Q: What is the target, and where is the site?

A: It is an isochorismatase family protein from Streptococcus mutans, possibly just one domain. The site combines helix, loop and strand residues. All structures here, and every gain, loss or tie, are computed rather than measured.

Q: The target sequence is: MSKALIVIDIQEGLINLEPYARGQFIENTQKVIQHFRQHQDEVIFFRHSEGEGLLATETANWQIYHELQPYPEEKIVNKFYNSIFKETGLKEYLDSKGIDKLTLLECRQNFVLMFLQKWLLNMAISLS

The starting nanobody is: EVQLVESGGGLVQAGGSLRLSCVASGITSGLDAMAWYRQPPGNERDWVATIYKDRLRYADSVKGRFTVSRDNAKNTLYLQMNSLEPEDTATYYCWDYTRQIWGQGTLVTVSS

Folding the sequences together gives this model.
Amino acid sequence: MSKALIVIDIQEGLINLEPYARGQFIENTQKVIQHFRQHQDEVIFFRHSEGEGLLATETANWQIYHELQPYPEEKIVNKFYNSIFKETGLKEYLDSKGIDKLTLLECRQNFVLMFLQKWLLNMAISLS
Amino acid sequence: EVQLVESGGGLVQAGGSLRLSCVASGITSGLDAMAWYRQPPGNERDWVATIYKDRLRYADSVKGRFTVSRDNAKNTLYLQMNSLEPEDTATYYCWDYTRQIWGQGTLVTVSS
């Protein structure tokens, strides 16, 4: 059984919209990323991408938030819809790697939204 | 060249209302993520409100009194300020998150 962390839309332009919860959210996100790296589990970053506006591709706002520091070997996926599966090839990628457990991290509405689907119950890291 | 120009500031008695406008010129793609900030005399700029798509956010000090809105046909951002208090005295700036530019500011003075 193999697992992956999906880091969703933690981008420069979006983080700057949330000025007062940003520090704790980023610190917690970094801890989760390091936990997956230490266990040699996959970390996959998603960027929400647009043709124009705040998250227009190839702009500074569109980039992965700099404090997350993706490794060169870590996969970065650009998405154009809210779904991480729609037109991203994610399903096929996960199948090819035998990955059947996902942890989702996104900064939506307020703070880290943990999607505790099953197999993260034994992690020592608390997300809040 | 893209410019933001605020207007609508002035002197008003406590309890009064003002509507600020921020007009964007030199743009072709319309407004996206925008904010209002204010700088009280002798202080740093403080965030007031943000509008991005269907998401509106307000500083606690202005919730229920201030309303941010926009009219993309006119490339204009608005701030409706009601129940004004002397602590609302500041120069008000609009901010464009996409283009990372400030307007010139408009002064609001609320007298007791």

How are residues numbered?

A: Sequentially along each chain, without an antibody scheme. Swaps are always in the binder.

Q: Sort Y52W with R57D by predicted binding: stronger, weaker or no change?

A: Weaker, with no reliable pose. In binder CDR2, Tyr52 packs against target Leu14, Leu17 and Leu54, while Arg57 grazes target Glu18 and Gln109. Tryptophan may crowd the leucines, or aspartate may repel the glutamate. The starting nanobody remains the best design so far.

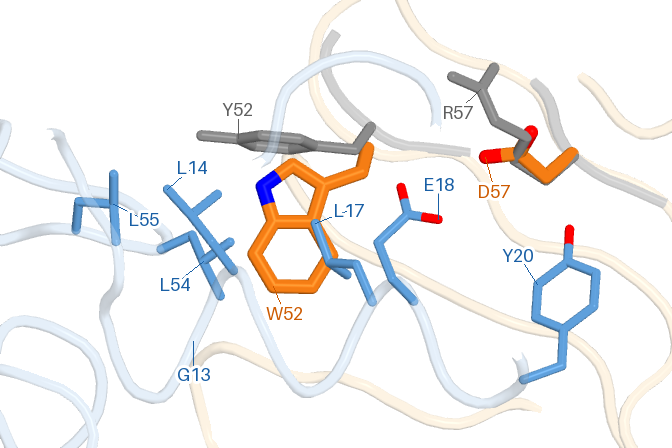
Y52W and R57D overlaid on the earlier pose near target Leu17, Glu18 and Leu54, with old side chains gray, new ones orange and target residues blue. Each close-up shows one of several predicted models, with close polar atoms joined by dashes; only those that persist from model to model count as bonds in the text.

Q: Weaker or stronger in the model: the binder with S29T and Y97F?

A: Neither, so both are dropped. In CDR1, Thr29 packs against target Glu52, which serine only brushes. In CDR3, Phe97 keeps tyrosine's contact with target Leu17 and adds Asn16, but loses a backbone hydrogen bond to target Asn61. These changes may cancel.

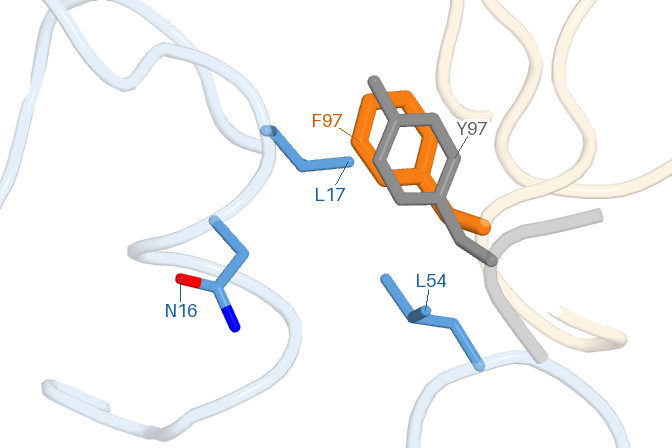
Y97F beside target Asn16, Leu17 and Leu54.

Q: Is the R55L, R57M variant a weaker or stronger predicted partner?

A: Stronger, it appears, and it becomes the best design so far. In CDR2, Arg55 has no lasting contact, whereas leucine just reaches target Leu17. Met57 packs against target Leu17 and Glu18. Nonpolar side chains probably suit this leucine's surroundings, though neither swap can be credited alone.

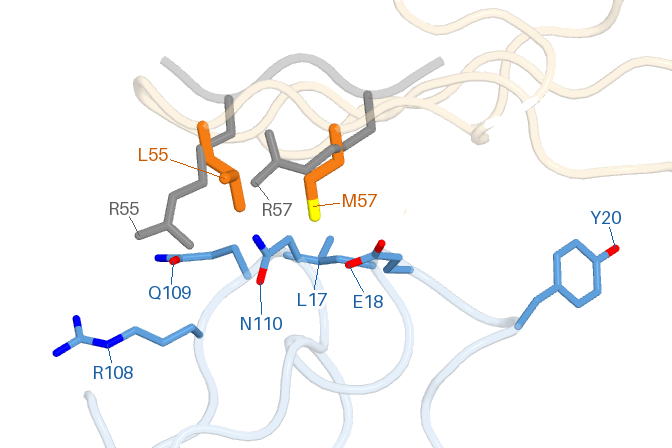
R55L and R57M near target Leu17, Glu18 and Gln109.

Q: Y52S: keep or toss, by predicted binding?

A: Toss; binding worsens. Tyrosine's ring rests on target Leu14, Leu17 and Leu54, but serine only skims Leu17, and the binder sits differently. The ring likely anchors the pose by burying this hydrophobic patch.

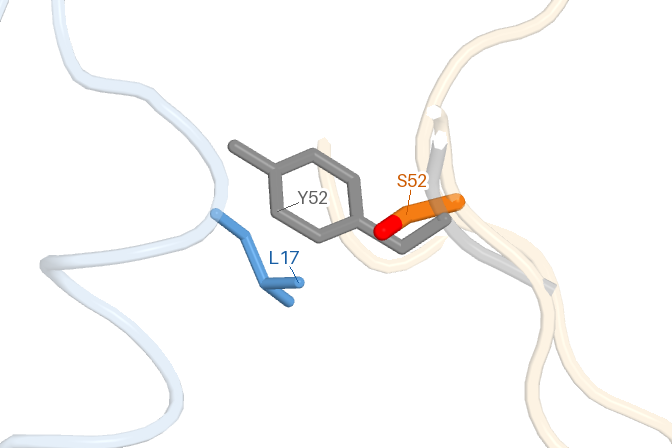
Y52S near target Leu17, with the old binder overlaid on the new pose.

Q: Where does Y52S with L55S fall: stronger, weaker or unchanged in the model?

A: Much weaker, so it is dropped. No dependable pose emerges. The binder gives up both the Tyr52 ring and Leu55's light touch on target Leu17. Two small polar residues presumably cover the target's leucines poorly.

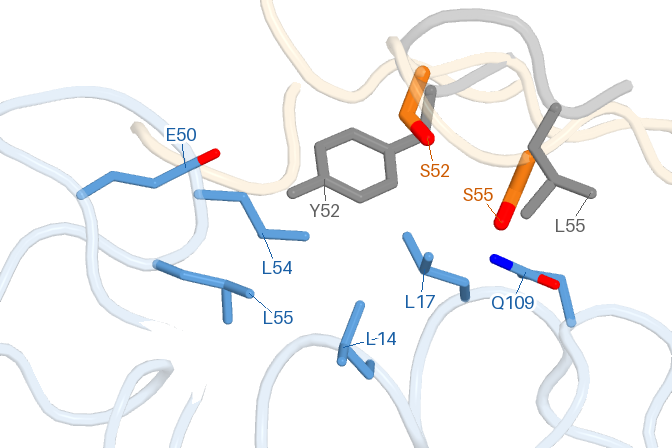
Y52S and L55S overlaid on the earlier pose near target Leu14, Leu17 and Leu54.

Q: Weaker or stronger, as predicted: Y97F alone?

A: Stronger, and it is carried forward. Removing the hydroxyl costs a hydrogen bond to target Leu17's backbone, but the ring still packs on that leucine and the backbone bond to target Asn61 survives. Framework Asp46 also gains packing and a hydrogen bond with target Tyr20, which may explain the improvement. The earlier tie involved S29T and a different CDR2, so context seems to matter.

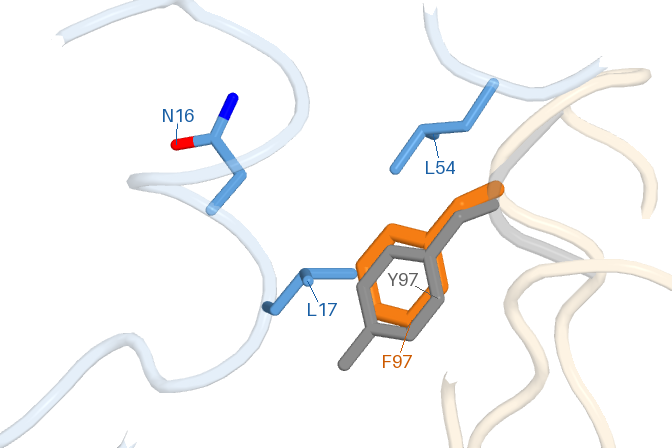
Y97F near target Asn16, Leu17 and Leu54.

Q: Is the S29Y variant expected to be a weaker or stronger partner?

A: Apparently neither, so serine stays. Tyrosine turns a glancing contact into packing on target Glu52 and Gly53, but binder Asp46 loses its hold on target Tyr20, perhaps offsetting the gain.

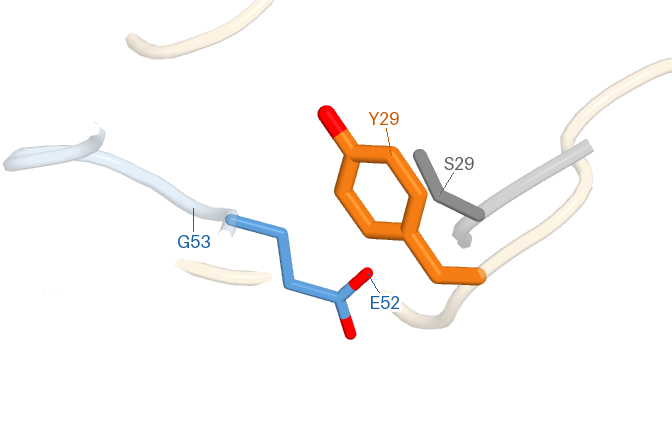
S29Y beside target Glu52 and Gly53.

Q: D32M with L55R: keep or toss, going by predicted binding?

A: Either; binding is about the same, and neither is adopted. Replacing CDR1's Asp32 removes a like charge near target Glu50, but also a hydrogen bond to target Leu54's backbone, and methionine finds no stable contact. Binder Arg55, like leucine, only brushes the target. Binder Thr98's bond to Leu54 and Asp46's packing on Tyr20 also go. Relief from repulsion may balance these losses.

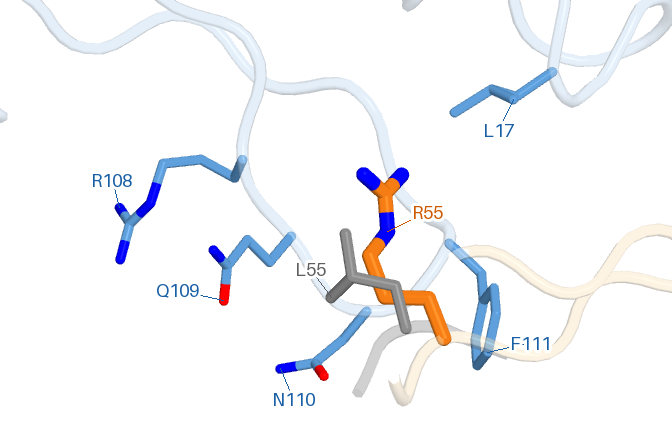
L55R near target Leu17, Arg108 and Gln109.

Q: Sort L56G with F97T: predicted stronger, weaker or no change?

A: Weaker, so both are rejected. Thr97 keeps the backbone bond to target Asn61 but loses the ring's packing on target Leu17. Gly56 gives up a faint contact with target Gln109 and may loosen CDR2. Binder Asp46 and Thr98 lose contacts too. The missing ring is a plausible cause, though not isolated.

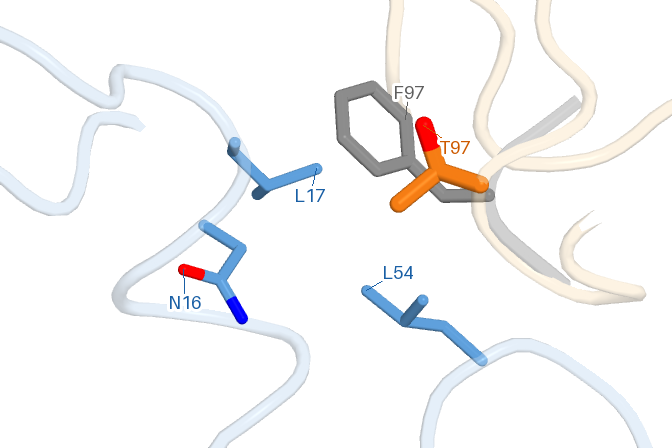
F97T near target Asn16, Leu17 and Leu54.

Q: Weaker or stronger in the model: the binder with T98V?

A: Neither, and CDR3 keeps threonine. Similarly shaped valine preserves the packing on target Gly53 and Leu54 without the hydrogen bond to Leu54's backbone, suggesting that bond is dispensable.

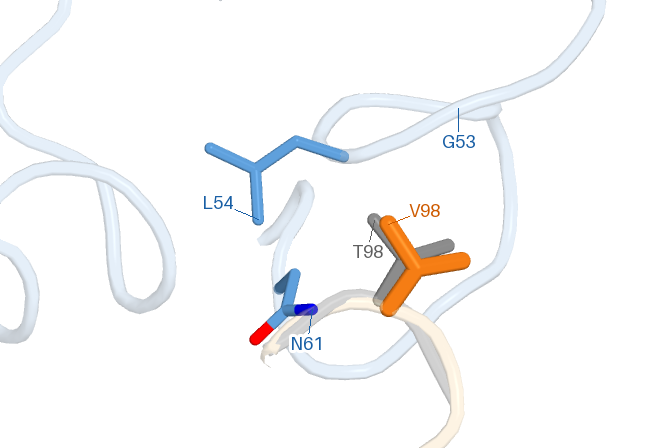
T98V beside target Gly53, Leu54 and Asn61.

Q: Is the S29K, L55W variant a weaker or stronger predicted partner?

A: Stronger, it appears, making it the best design so far. Where leucine only grazes target Gln109, the broad tryptophan ring spans target Leu14, Leu17, Arg108 and Gln109. Binder Leu56 gains a backbone hydrogen bond to Gln109, though Asp46 loses packing on target Tyr20. Lys29 packs against target Glu52, whose charge it complements. Tryptophan looks the larger contributor, but this trial cannot separate them.

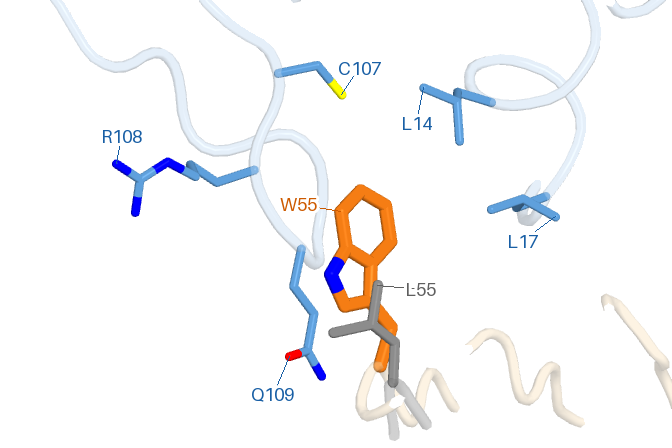
L55W among target Leu14, Leu17, Arg108 and Gln109.

Q: Y52S with T98Y: keep or toss, by predicted binding?

A: Toss; binding worsens sharply, and no trustworthy pose remains. Serine again removes the ring covering the target's leucines. Tyrosine may also be too bulky where binder Thr98 meets target Gly53 and Leu54.

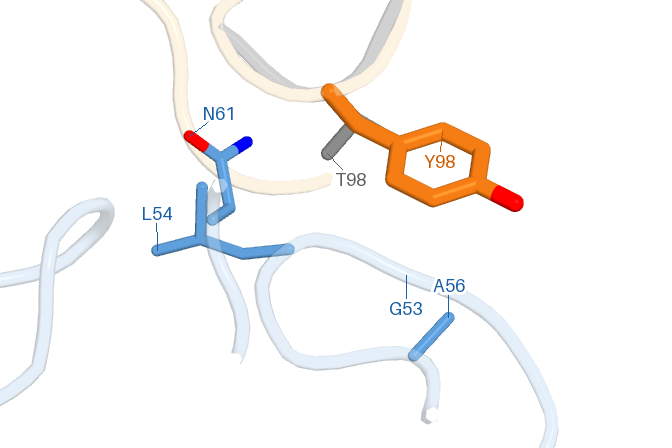
T98Y overlaid on the earlier pose near target Gly53, Leu54 and Asn61.

Q: Which bin does T98Q take in the model: stronger, weaker or no change?

A: No change, so threonine stays. Like valine, glutamine packs on target Gly53 and Leu54 without the hydrogen bond. Packing seems to matter more than polarity here.

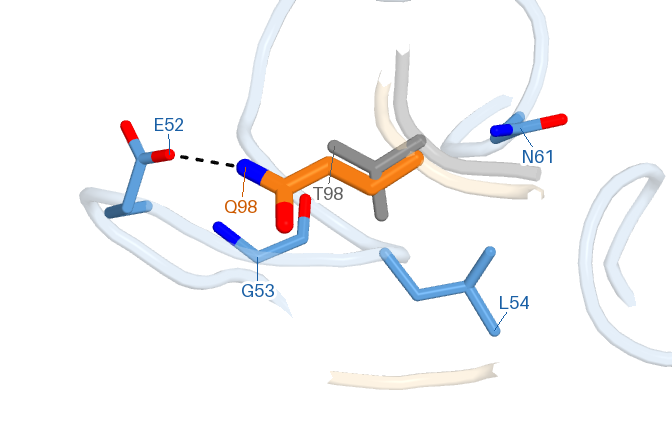
T98Q beside target Gly53 and Leu54.

Q: Weaker or stronger, as predicted: the binder with A33V and T98N?

A: Far weaker, and both are discarded. The pose becomes too uncertain to read contacts. CDR1's Ala33 and CDR3's Thr98 both lie against target Leu54. Since position 98 tolerates valine and glutamine, crowding at 33 is the likelier cause, but asparagine could contribute.

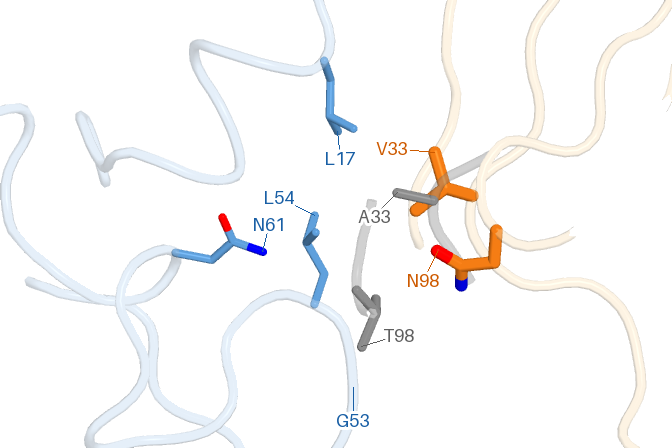
A33V and T98N near target Leu17, Gly53 and Leu54.

Q: Is the W55L, M57R variant expected to be a weaker or stronger partner?

A: Much weaker, it appears, so it is set aside. Binder Leu55 retains only target Gln109 from tryptophan's contacts, and Arg57 leaves target Leu17. Hydrogen bonds from binder Asp46 and Leu56 vanish. Salt bridges form from binder Arg57 to target Glu18 and binder Lys53 to target Glu50, but apparently cannot replace the hydrophobic cover.

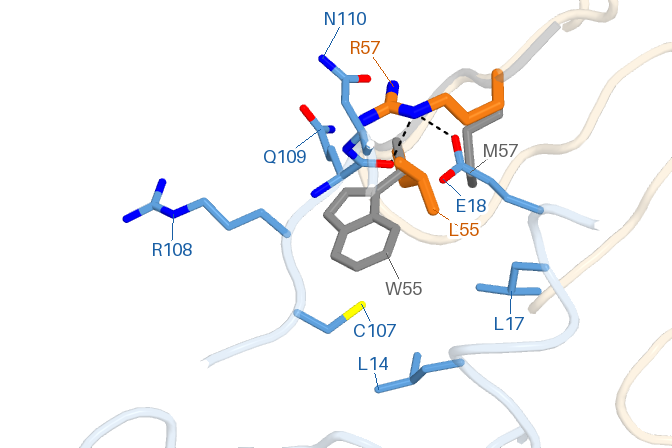
W55L and M57R near target Leu14, Leu17, Glu18 and Gln109.

Q: K29N with L56W: keep or toss, going by predicted binding?

A: Toss; binding worsens. Asn29 keeps the packing on target Glu52 and adds a hydrogen bond, and binder Lys53 pairs with target Glu50. However, Trp56 loses the backbone bond to target Gln109, and neighboring Trp55 stops packing there. The added bulk may unsettle CDR2, though losing lysine's charge could also count.

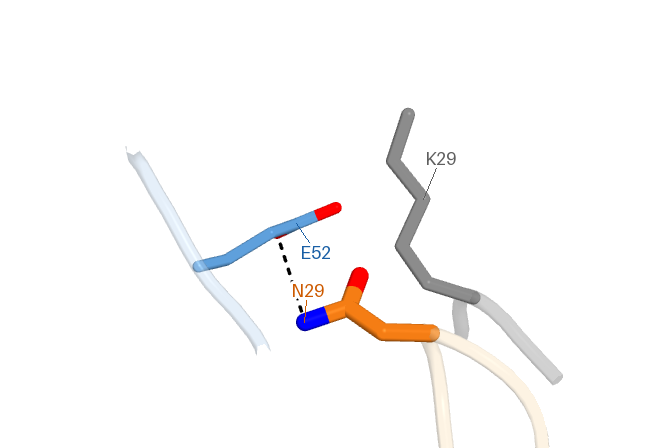
K29N beside target Glu52.

Q: Which design is best overall?

A: The one carrying S29K, R55W, R57M and Y97F. It is predicted to bind far better than the start, with moderate confidence in its interface.

Its sequence is: EVQLVESGGGLVQAGGSLRLSCVASGITKGLDAMAWYRQPPGNERDWVATIYKDWLMYADSVKGRFTVSRDNAKNTLYLQMNSLEPEDTATYYCWDFTRQIWGQGTLVTVSS

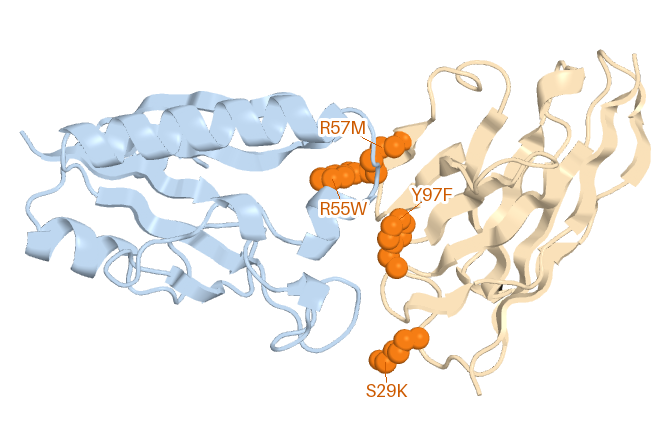
The final complex, with the target pale blue, the binder pale orange and side chains that differ from the start as orange spheres.

Q: What does this target want from a binder?

A: The predictions favor hydrophobic cover over target Leu14, Leu17 and Leu54, supplied by binder Tyr52, Trp55, Met57 and Phe97. Around these, binder Thr50 meets target Leu17, Leu56 bonds through its backbone to target Gln109, and framework Asp46 and Trp47 engage target Tyr20. Position 29 seems tolerant, and 98 accepts modest side chains that preserve packing. Shrinking Tyr52 is disfavored, as is trading CDR2's hydrophobic contacts for salt bridges. On the evidence of paired swaps only, the predictions also favor keeping a ring at 97, keeping 33 small and avoiding tryptophan at 52 or 56.